# Swapping side chains on an antibody against a Tox-PL-2 domain

A phenylalanine stands out on a loop of the Tox-PL-2 domain-containing protein from Cyanophyceae. It belongs to a site that also includes a tyrosine, an acidic loop with back-to-back glycines, and a largely hydrophobic helical patch. Here an antibody Fv against that site was changed mutant by mutant, each built on and compared with the best design so far, called the template. All structures and binding outcomes were computational predictions, and none came from an assay.

Target sequence: MKYLTLKQKQYLAEIANSYANLQCVQCAVAIKNYLQLVGIQGKLITINTQADLDYRNCFLYDDSIGGDAISETGYHEGVMVIIDGIEIVFDNHHPQGVAKVEWLANFQFFGKIHLGQELIVIEENF

Starting antibody: VH: QVQLQESGPGLVKPSQTLSLTCSFSGFSLSTSGIGVGWIRQPSGKGLEWLAHIYSSDNKNYNPSLKSRLTISKDTSKNQVSLKITSVTAADTAVYFCARIRSPYRNFDSWGQGTLVTVSS VL: DIQMTQSTSSLSASVGDRVTITCRASQSIYFPLNWYQQKPGKAVKLLIYWADILQSGVPSRFSGSGSGTDYTLTISSLQQEDFATYFCQQHYRGPLTFGQGTKLEIK

Backbone model:
Amino acid sequence: MKYLTLKQKQYLAEIANSYANLQCVQCAVAIKNYLQLVGIQGKLITINTQADLDYRNCFLYDDSIGGDAISETGYHEGVMVIIDGIEIVFDNHHPQGVAKVEWLANFQFFGKIHLGQELIVIEENF
Amino acid sequence: QVQLQESGPGLVKPSQTLSLTCSFSGFSLSTSGIGVGWIRQPSGKGLEWLAHIYSSDNKNYNPSLKSRLTISKDTSKNQVSLKITSVTAADTAVYFCARIRSPYRNFDSWGQGTLVTVSS
Amino acid sequence: DIQMTQSTSSLSASVGDRVTITCRASQSIYFPLNWYQQKPGKAVKLLIYWADILQSGVPSRFSGSGSGTDYTLTISSLQQEDFATYFCQQHYRGPLTFGQGTKLEIK
Repeated sequence: MKYLTLKQKQYLAEIANSYANLQCVQCAVAIKNYLQLVGIQGKLITINTQADLDYRNCFLYDDSIGGDAISETGYHEGVMVIIDGIEIVFDNHHPQGVAKVEWLANFQFFGKIHLGQELIVIEENF
Repeated sequence: QVQLQESGPGLVKPSQTLSLTCSFSGFSLSTSGIGVGWIRQPSGKGLEWLAHIYSSDNKNYNPSLKSRLTISKDTSKNQVSLKITSVTAADTAVYFCARIRSPYRNFDSWGQGTLVTVSS
Repeated sequence: DIQMTQSTSSLSASVGDRVTITCRASQSIYFPLNWYQQKPGKAVKLLIYWADILQSGVPSRFSGSGSGTDYTLTISSLQQEDFATYFCQQHYRGPLTFGQGTKLEIK
């Protein structure tokens, strides 16, 4: 199994830094395409707040940022790669990566806070 | 219950630094998603958000004032501090601290406010 | 920045009246809007968040509504203790901004 070099991590950060808030899908696709090009395996992780259950779930927040909503549809994506035995996720807000457990724990939305709802998390190998 | 109290100098001369402290009880800045923010109100005028800080140490500043503001916390003392450098008469206001909650950034408990006057 | 405008600075009404206070955003904010009550000598109180959700401990005569740019706070039957200044605040996008306030005076 191939793993990221320091130069490759720096390039991933440059990719992620080029995407603004609300551009998570474009960011995830760009990161995934690069990893496939260099032969590194990973997972595409899709987050769904189930906005069809309650429209207020459309606004997804990241407590590590503490600012504006990072999604206005209830969908978010990130790319997971194993680094030194740890599941690390990259998205447009975490160009240096963040542990998957922490990344998931920082998401907040109306249904989680008030209705006892959980995120739907879908993982796709690549 | 949740209580917040502002303390400040009352009177500050122009060009000096205004230092404010918020002391609170009934909650902790060790709790995820909880923060303390500062809002000011000049006499007879509306409210202006200045800054807030979360338990994570994430800090948010009003961009129109950002170069002059510093917010910090002391979790063990249940205190949050705000500094405003290079004050002018425009900084004369009642200063409030309030508990803010992520993600909605609603201020759900407020102090009584402290008046700060900038005068020569 | 999103500017919040409360076009009425002062409003007079009698106890028992239905009162509506309005707030307009300079662009659509899609519901992230809070309402606050300020009385002289007292701490500011959160009444409504997310345009229409009543904060715990707030009397049910208070309600909020609106969408897009236009939001309202309604007091269904005005009480003596409701004499205060009311502020809206948006939290859709930073910086957080408040309306100028509407002072409610009881006749």

Numbering runs sequentially along each chain and follows no antibody scheme. At the start, light-chain aromatics surrounded the phenylalanine, target Phe59, while the heavy chain covered the target loop from Asp63 to Asp68 and reached the helix bearing His114.

## Heavy-chain Ser102Asn/Arg105Asn

These CDR-H3 swaps were predicted to be harmless, and the template stayed. Heavy-chain Asn102 kept serine's hydrogen bond to target Asp63, while removing the arginine broke a salt bridge to target Asp68. Both asparagines hydrogen-bonded to the backbone of target Gly67, which may have compensated.

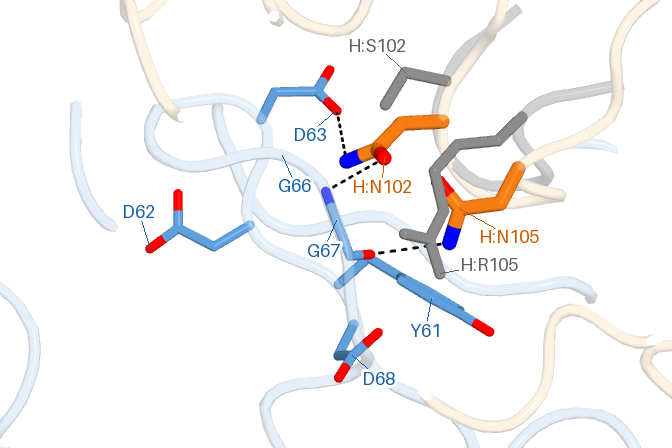
Heavy-chain Ser102Asn/Arg105Asn near target Asp63, Gly67 and Asp68, with old side chains gray, new ones orange and target residues blue. The close-ups each come from a single predicted structure, whose polar contacts are dashed; the description keeps to bonds found in a majority of the models.

## Light-chain Tyr49Phe/Arg93Asp/Gly94Asp

Predicted affinity fell steeply, and the mutant could not be placed reliably on the target. In the template, light-chain Tyr49 touched target His114, Arg93 formed a salt bridge with target Glu72, and the Gly94 backbone hydrogen-bonded to target Asp68. That acidic surface probably repelled the new aspartates, though no swap was tested alone.

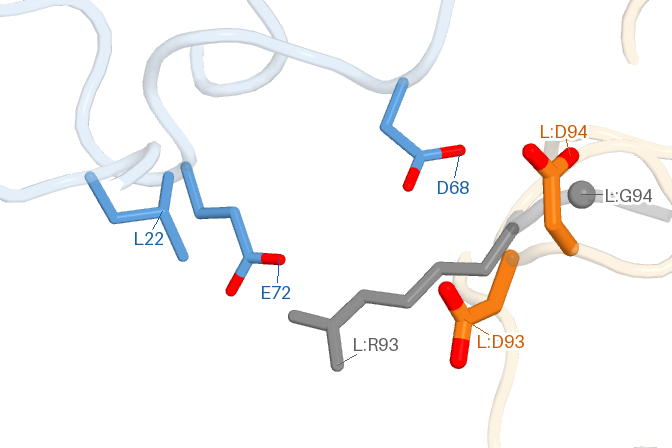
Light-chain Arg93Asp/Gly94Asp with target Leu22, Asp68 and Glu72.

## Heavy-chain Pro103Glu

This swap was predicted to be very harmful, leaving no trustworthy bound structure. The CDR-H3 proline had nestled against target Tyr61, Gln108 and Ile113. Glutamate likely brought charge into a poorly suited spot while removing the ring that stiffened the loop.

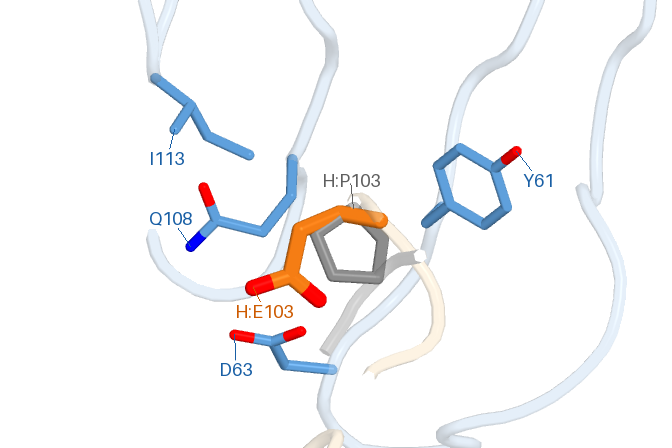
Heavy-chain Pro103Glu among target Tyr61, Gln108 and Ile113.

## Heavy-chain Asn58Trp and light-chain Ile53Met

Computed binding went up, and this mutant became the template. Heavy-chain Trp58, in CDR-H2, touched target Ile65 and hydrogen-bonded to its backbone, as asparagine had. Light-chain Met53, in CDR-L2, kept contact with target Phe110 and also reached His114. Either side chain could have improved packing.

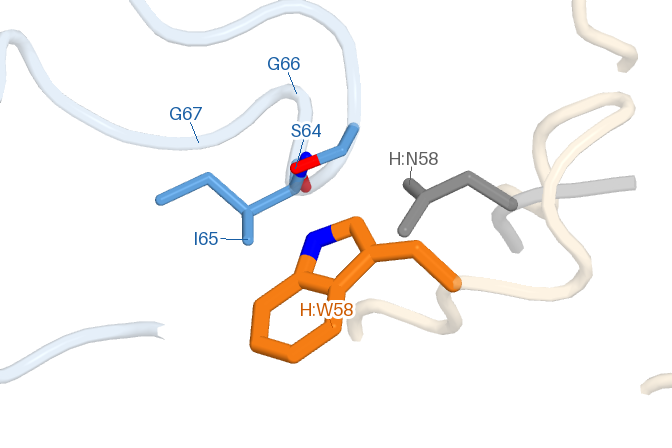
Heavy-chain Asn58Trp beside target Ser64 through Gly67.

## Heavy-chain Arg105Ser and light-chain Tyr30Ser

Together these swaps sent computed binding sharply down, with no dependable model of the complex. Serine was presumably too short to replace either the arginine's salt bridge to target Asp68 or the tyrosine's packing against target Phe59. Because the earlier Asn105 mutant had managed without that bridge, its loss alone seemed an incomplete explanation.

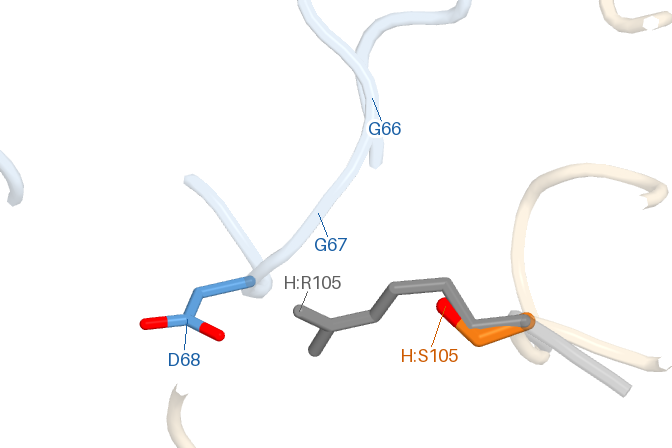
Heavy-chain Arg105Ser near target Gly66, Gly67 and Asp68.

## Heavy-chain Tyr54Ser/Trp58Tyr/Pro103Gln

Predicted affinity fell a long way, and the binding geometry became uncertain. Heavy-chain Tyr54 and Trp58 had held target Gly66 and Ile65 through packing and backbone hydrogen bonds. Losing the proline beside target Tyr61 was a plausible cause, given the glutamate result, but the other swaps may have contributed.

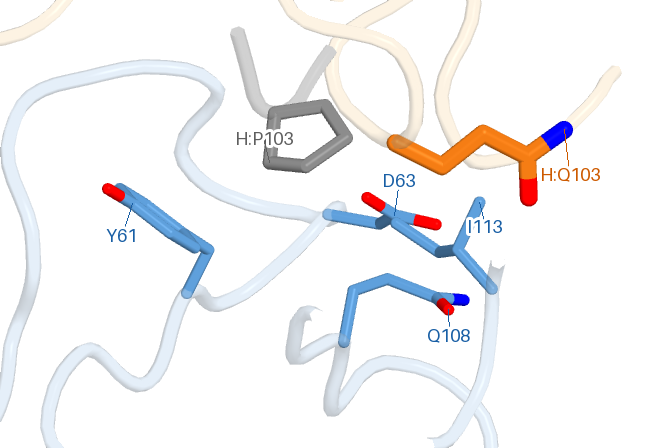
Heavy-chain Pro103Gln with target Tyr61, Gln108 and Ile113.

## Heavy-chain Trp58Lys

Computed binding held about level, so the template kept tryptophan. Lysine gave up the backbone hydrogen bond to target Ile65 but still lay against that residue, probably using its hydrocarbon stem. Neither the ring nor the bond appeared essential.

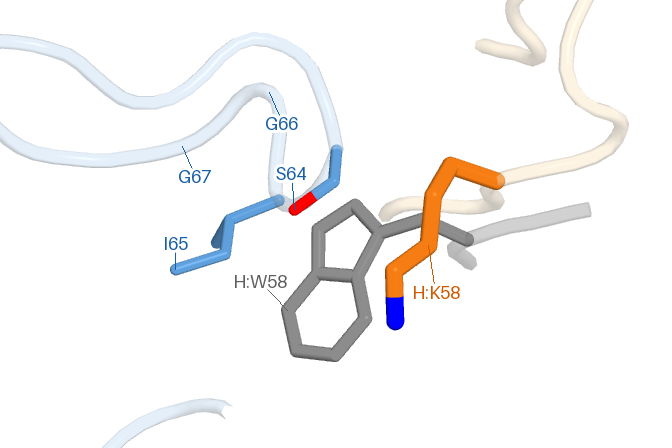
Heavy-chain Trp58Lys alongside target Ser64 through Gly67.

## Heavy-chain His52Tyr

The swap was predicted to be harmless but was not adopted. Histidine had only grazed target Gly66, whereas the longer tyrosine hydrogen-bonded to its backbone. Meanwhile heavy-chain Tyr54 and Ser56 lost their own bonds to that loop, suggesting a trade with no net gain.

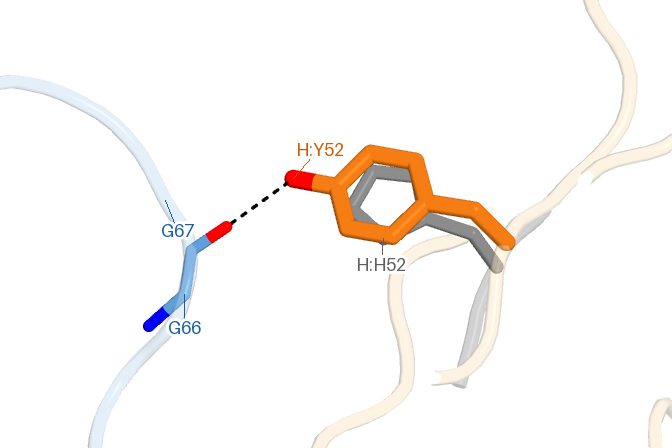
Heavy-chain His52Tyr next to target Gly66 and Gly67.

## Light-chain Phe31Tyr

Predicted affinity fell, and phenylalanine stayed. Either ring at this CDR-L1 position rested on target Tyr55, so the local contact did not explain the drop. Elsewhere, light-chain Trp50 and Met53 lost touch with target Tyr61 and His114, but that had also happened in the harmless Trp58Lys mutant.

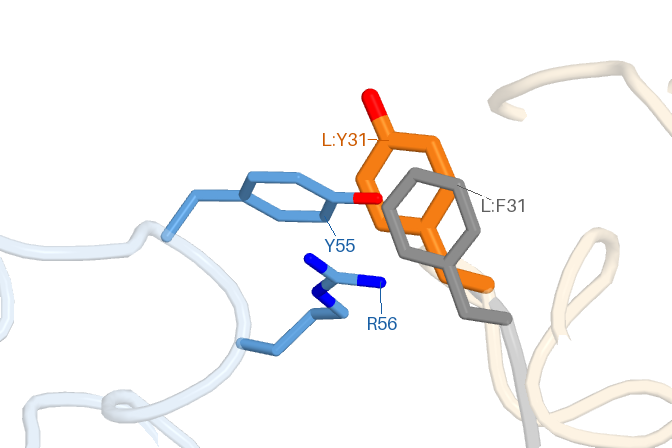
Light-chain Phe31Tyr beside target Tyr55 and Arg56.

## Light-chain Pro32His

This CDR-L1 swap was predicted to be helpful and entered the template. Proline had scarcely reached target Tyr61. Histidine hydrogen-bonded to it and packed against target Phe59, apparently filling unused space beside the aromatic pair, although light-chain Trp50 lost its contact with target Tyr61.

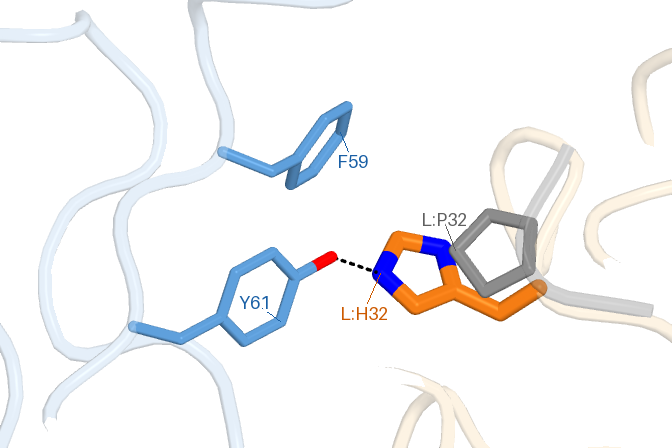
Light-chain Pro32His with target Phe59 and Tyr61.

## Heavy-chain Trp58Asn

Restoring asparagine left predicted affinity about the same, and the template was unchanged. The smaller residue still touched target Ile65, now without the backbone hydrogen bond. This hinted that tryptophan's bulk had mattered little in the earlier paired gain, though the background had since changed.

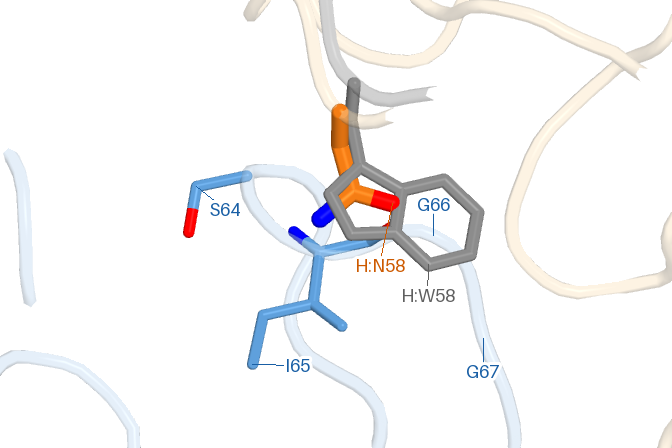
Heavy-chain Trp58Asn near target Ser64 through Gly67.

## Heavy-chain Pro103Phe/Arg105Ser and light-chain His32Pro

Computed binding went down by a wide margin. Heavy-chain Phe103 kept proline's partners and added target Phe109 and Phe110, but heavy-chain Ser105 lost the salt bridge to target Asp68 and hardly met Gly67. Light-chain Pro32 surrendered histidine's hold on target Phe59 and Tyr61. Those losses may have outweighed the extra packing, or phenylalanine itself may have strained the loop.

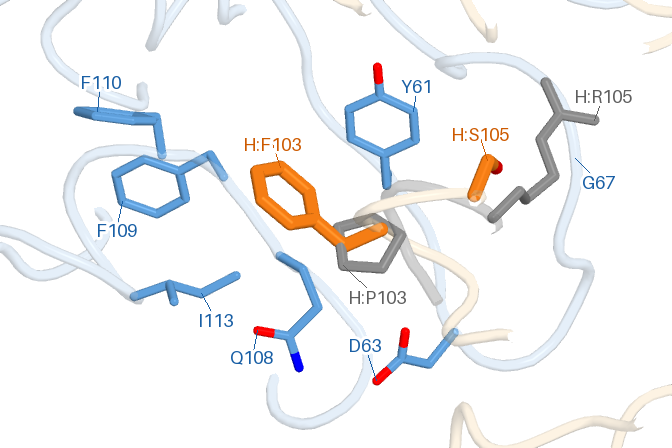
Heavy-chain Pro103Phe/Arg105Ser with target Tyr61, Gly67, Gln108, Phe109, Phe110 and Ile113.

## Heavy-chain Trp58Lys/Asn60Tyr and light-chain Met53Ile

Predicted affinity rose, and all three swaps passed into the template. Heavy-chain Asn60 had made no lasting contact, whereas tyrosine lay along target Ile65, Gly66 and Gly67 and hydrogen-bonded to the backbone of Ile65 and Gly67. Glycines leave their backbone exposed, which suits a flat ring with a hydroxyl.

Heavy-chain Lys58 still touched target Ile65, and light-chain Ile53 retained target His114 but not Phe110. Heavy-chain Ser32 also gained a hydrogen bond to target Asn106. Tyrosine seemed the likeliest contributor, but no mutant isolated it.

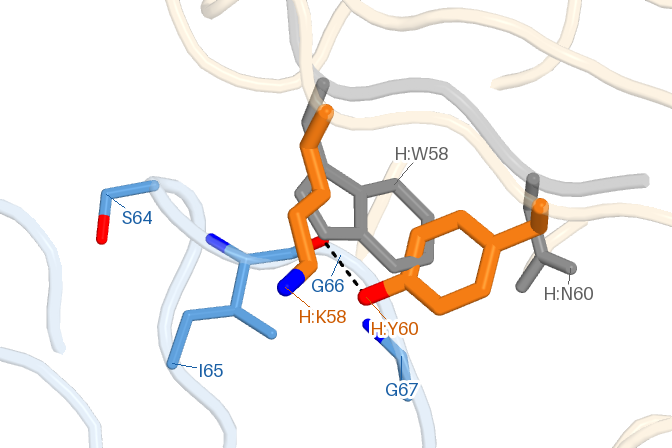
Heavy-chain Trp58Lys/Asn60Tyr along target Ser64 through Gly67.

## Heavy-chain Tyr54Asn

Computed binding barely moved, and tyrosine was retained. Its ring had covered target Gly66, with a hydrogen bond to the backbone there. Asparagine bonded instead to the backbone of target Ser64 and Ile65, apparently a comparable way to hold the same loop.

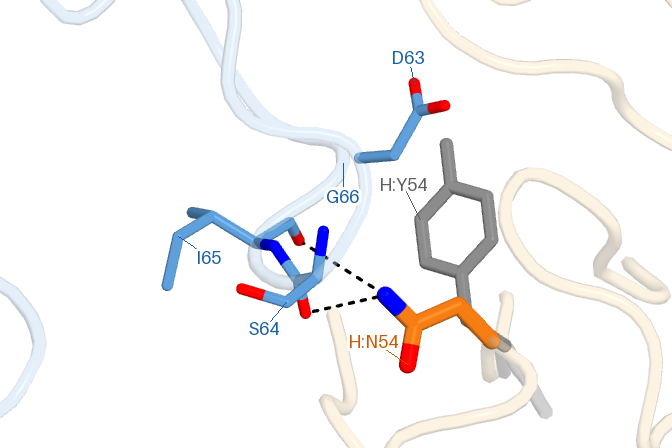
Heavy-chain Tyr54Asn beside target Asp63 through Gly66.

## Light-chain Tyr92Arg

Arginine at this CDR-L3 position was predicted to be harmless, without displacing the template. Tyrosine had leaned on target Glu72 and hydrogen-bonded to it, while arginine formed a salt bridge. The carboxylate seemed to accept either a neutral or a charged donor.

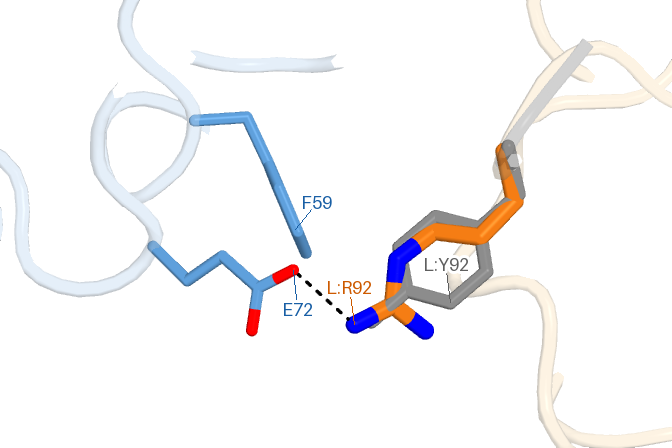
Light-chain Tyr92Arg near target Phe59 and Glu72.

## Light-chain His32Leu

Predicted affinity stayed roughly even, so histidine remained. Leucine preserved the packing against target Phe59 but could not hydrogen-bond to target Tyr61, suggesting that filling the space mattered more than the bond. Other shifts complicated that reading: light-chain Phe31 gained contact with target Arg56 and Phe59, while heavy-chain Tyr104 let go of target His114.

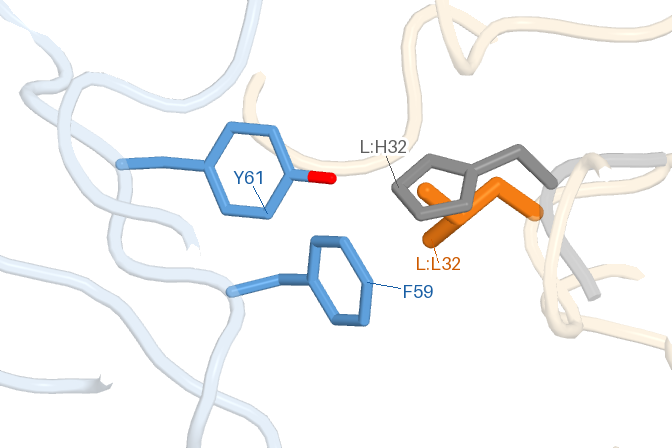
Light-chain His32Leu beside target Phe59 and Tyr61.

## The final design: heavy-chain Asn58Lys/Asn60Tyr and light-chain Pro32His

The best design overall was the template established when heavy-chain Tyr60 arrived. Its computed binding was far better than that of the starting antibody, and its interface was predicted with confidence.

Final antibody: VH: QVQLQESGPGLVKPSQTLSLTCSFSGFSLSTSGIGVGWIRQPSGKGLEWLAHIYSSDKKYYNPSLKSRLTISKDTSKNQVSLKITSVTAADTAVYFCARIRSPYRNFDSWGQGTLVTVSS VL: DIQMTQSTSSLSASVGDRVTITCRASQSIYFHLNWYQQKPGKAVKLLIYWADILQSGVPSRFSGSGSGTDYTLTISSLQQEDFATYFCQQHYRGPLTFGQGTKLEIK

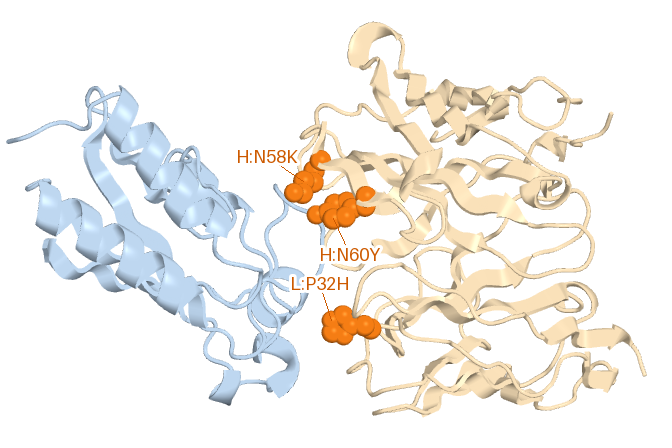
The whole final complex, with the target pale blue, the antibody pale orange and side chains that differ from the start as orange spheres.

## What this target wants from a binder

The predictions favored close coverage of the target's Ser64 to Gly67 backbone, with tyrosine at heavy-chain 60 and a hydrogen-bonding residue, tyrosine or asparagine, at heavy-chain 54. Heavy-chain 58 was permissive, accepting tryptophan, lysine or asparagine. Against target Phe59, they favored histidine or leucine over proline at light-chain 32, with light-chain Tyr30 retained nearby. Against target Tyr55, they preferred phenylalanine to tyrosine at light-chain 31.

They also favored keeping heavy-chain Pro103 against target Tyr61, Gln108 and Ile113. Every mutant that replaced it fared much worse, although only glutamate was tested alone.

Around target Asp63, Asp68 and Glu72, the predictions favored hydrogen-bond donors and positive charge: heavy-chain Ser102 with Arg105 (or asparagine at both), tyrosine or arginine at light-chain 92, and light-chain Arg93. They argued against new acidic side chains facing this surface and against serine at heavy-chain 105, though both cautions rested on mutants with several swaps.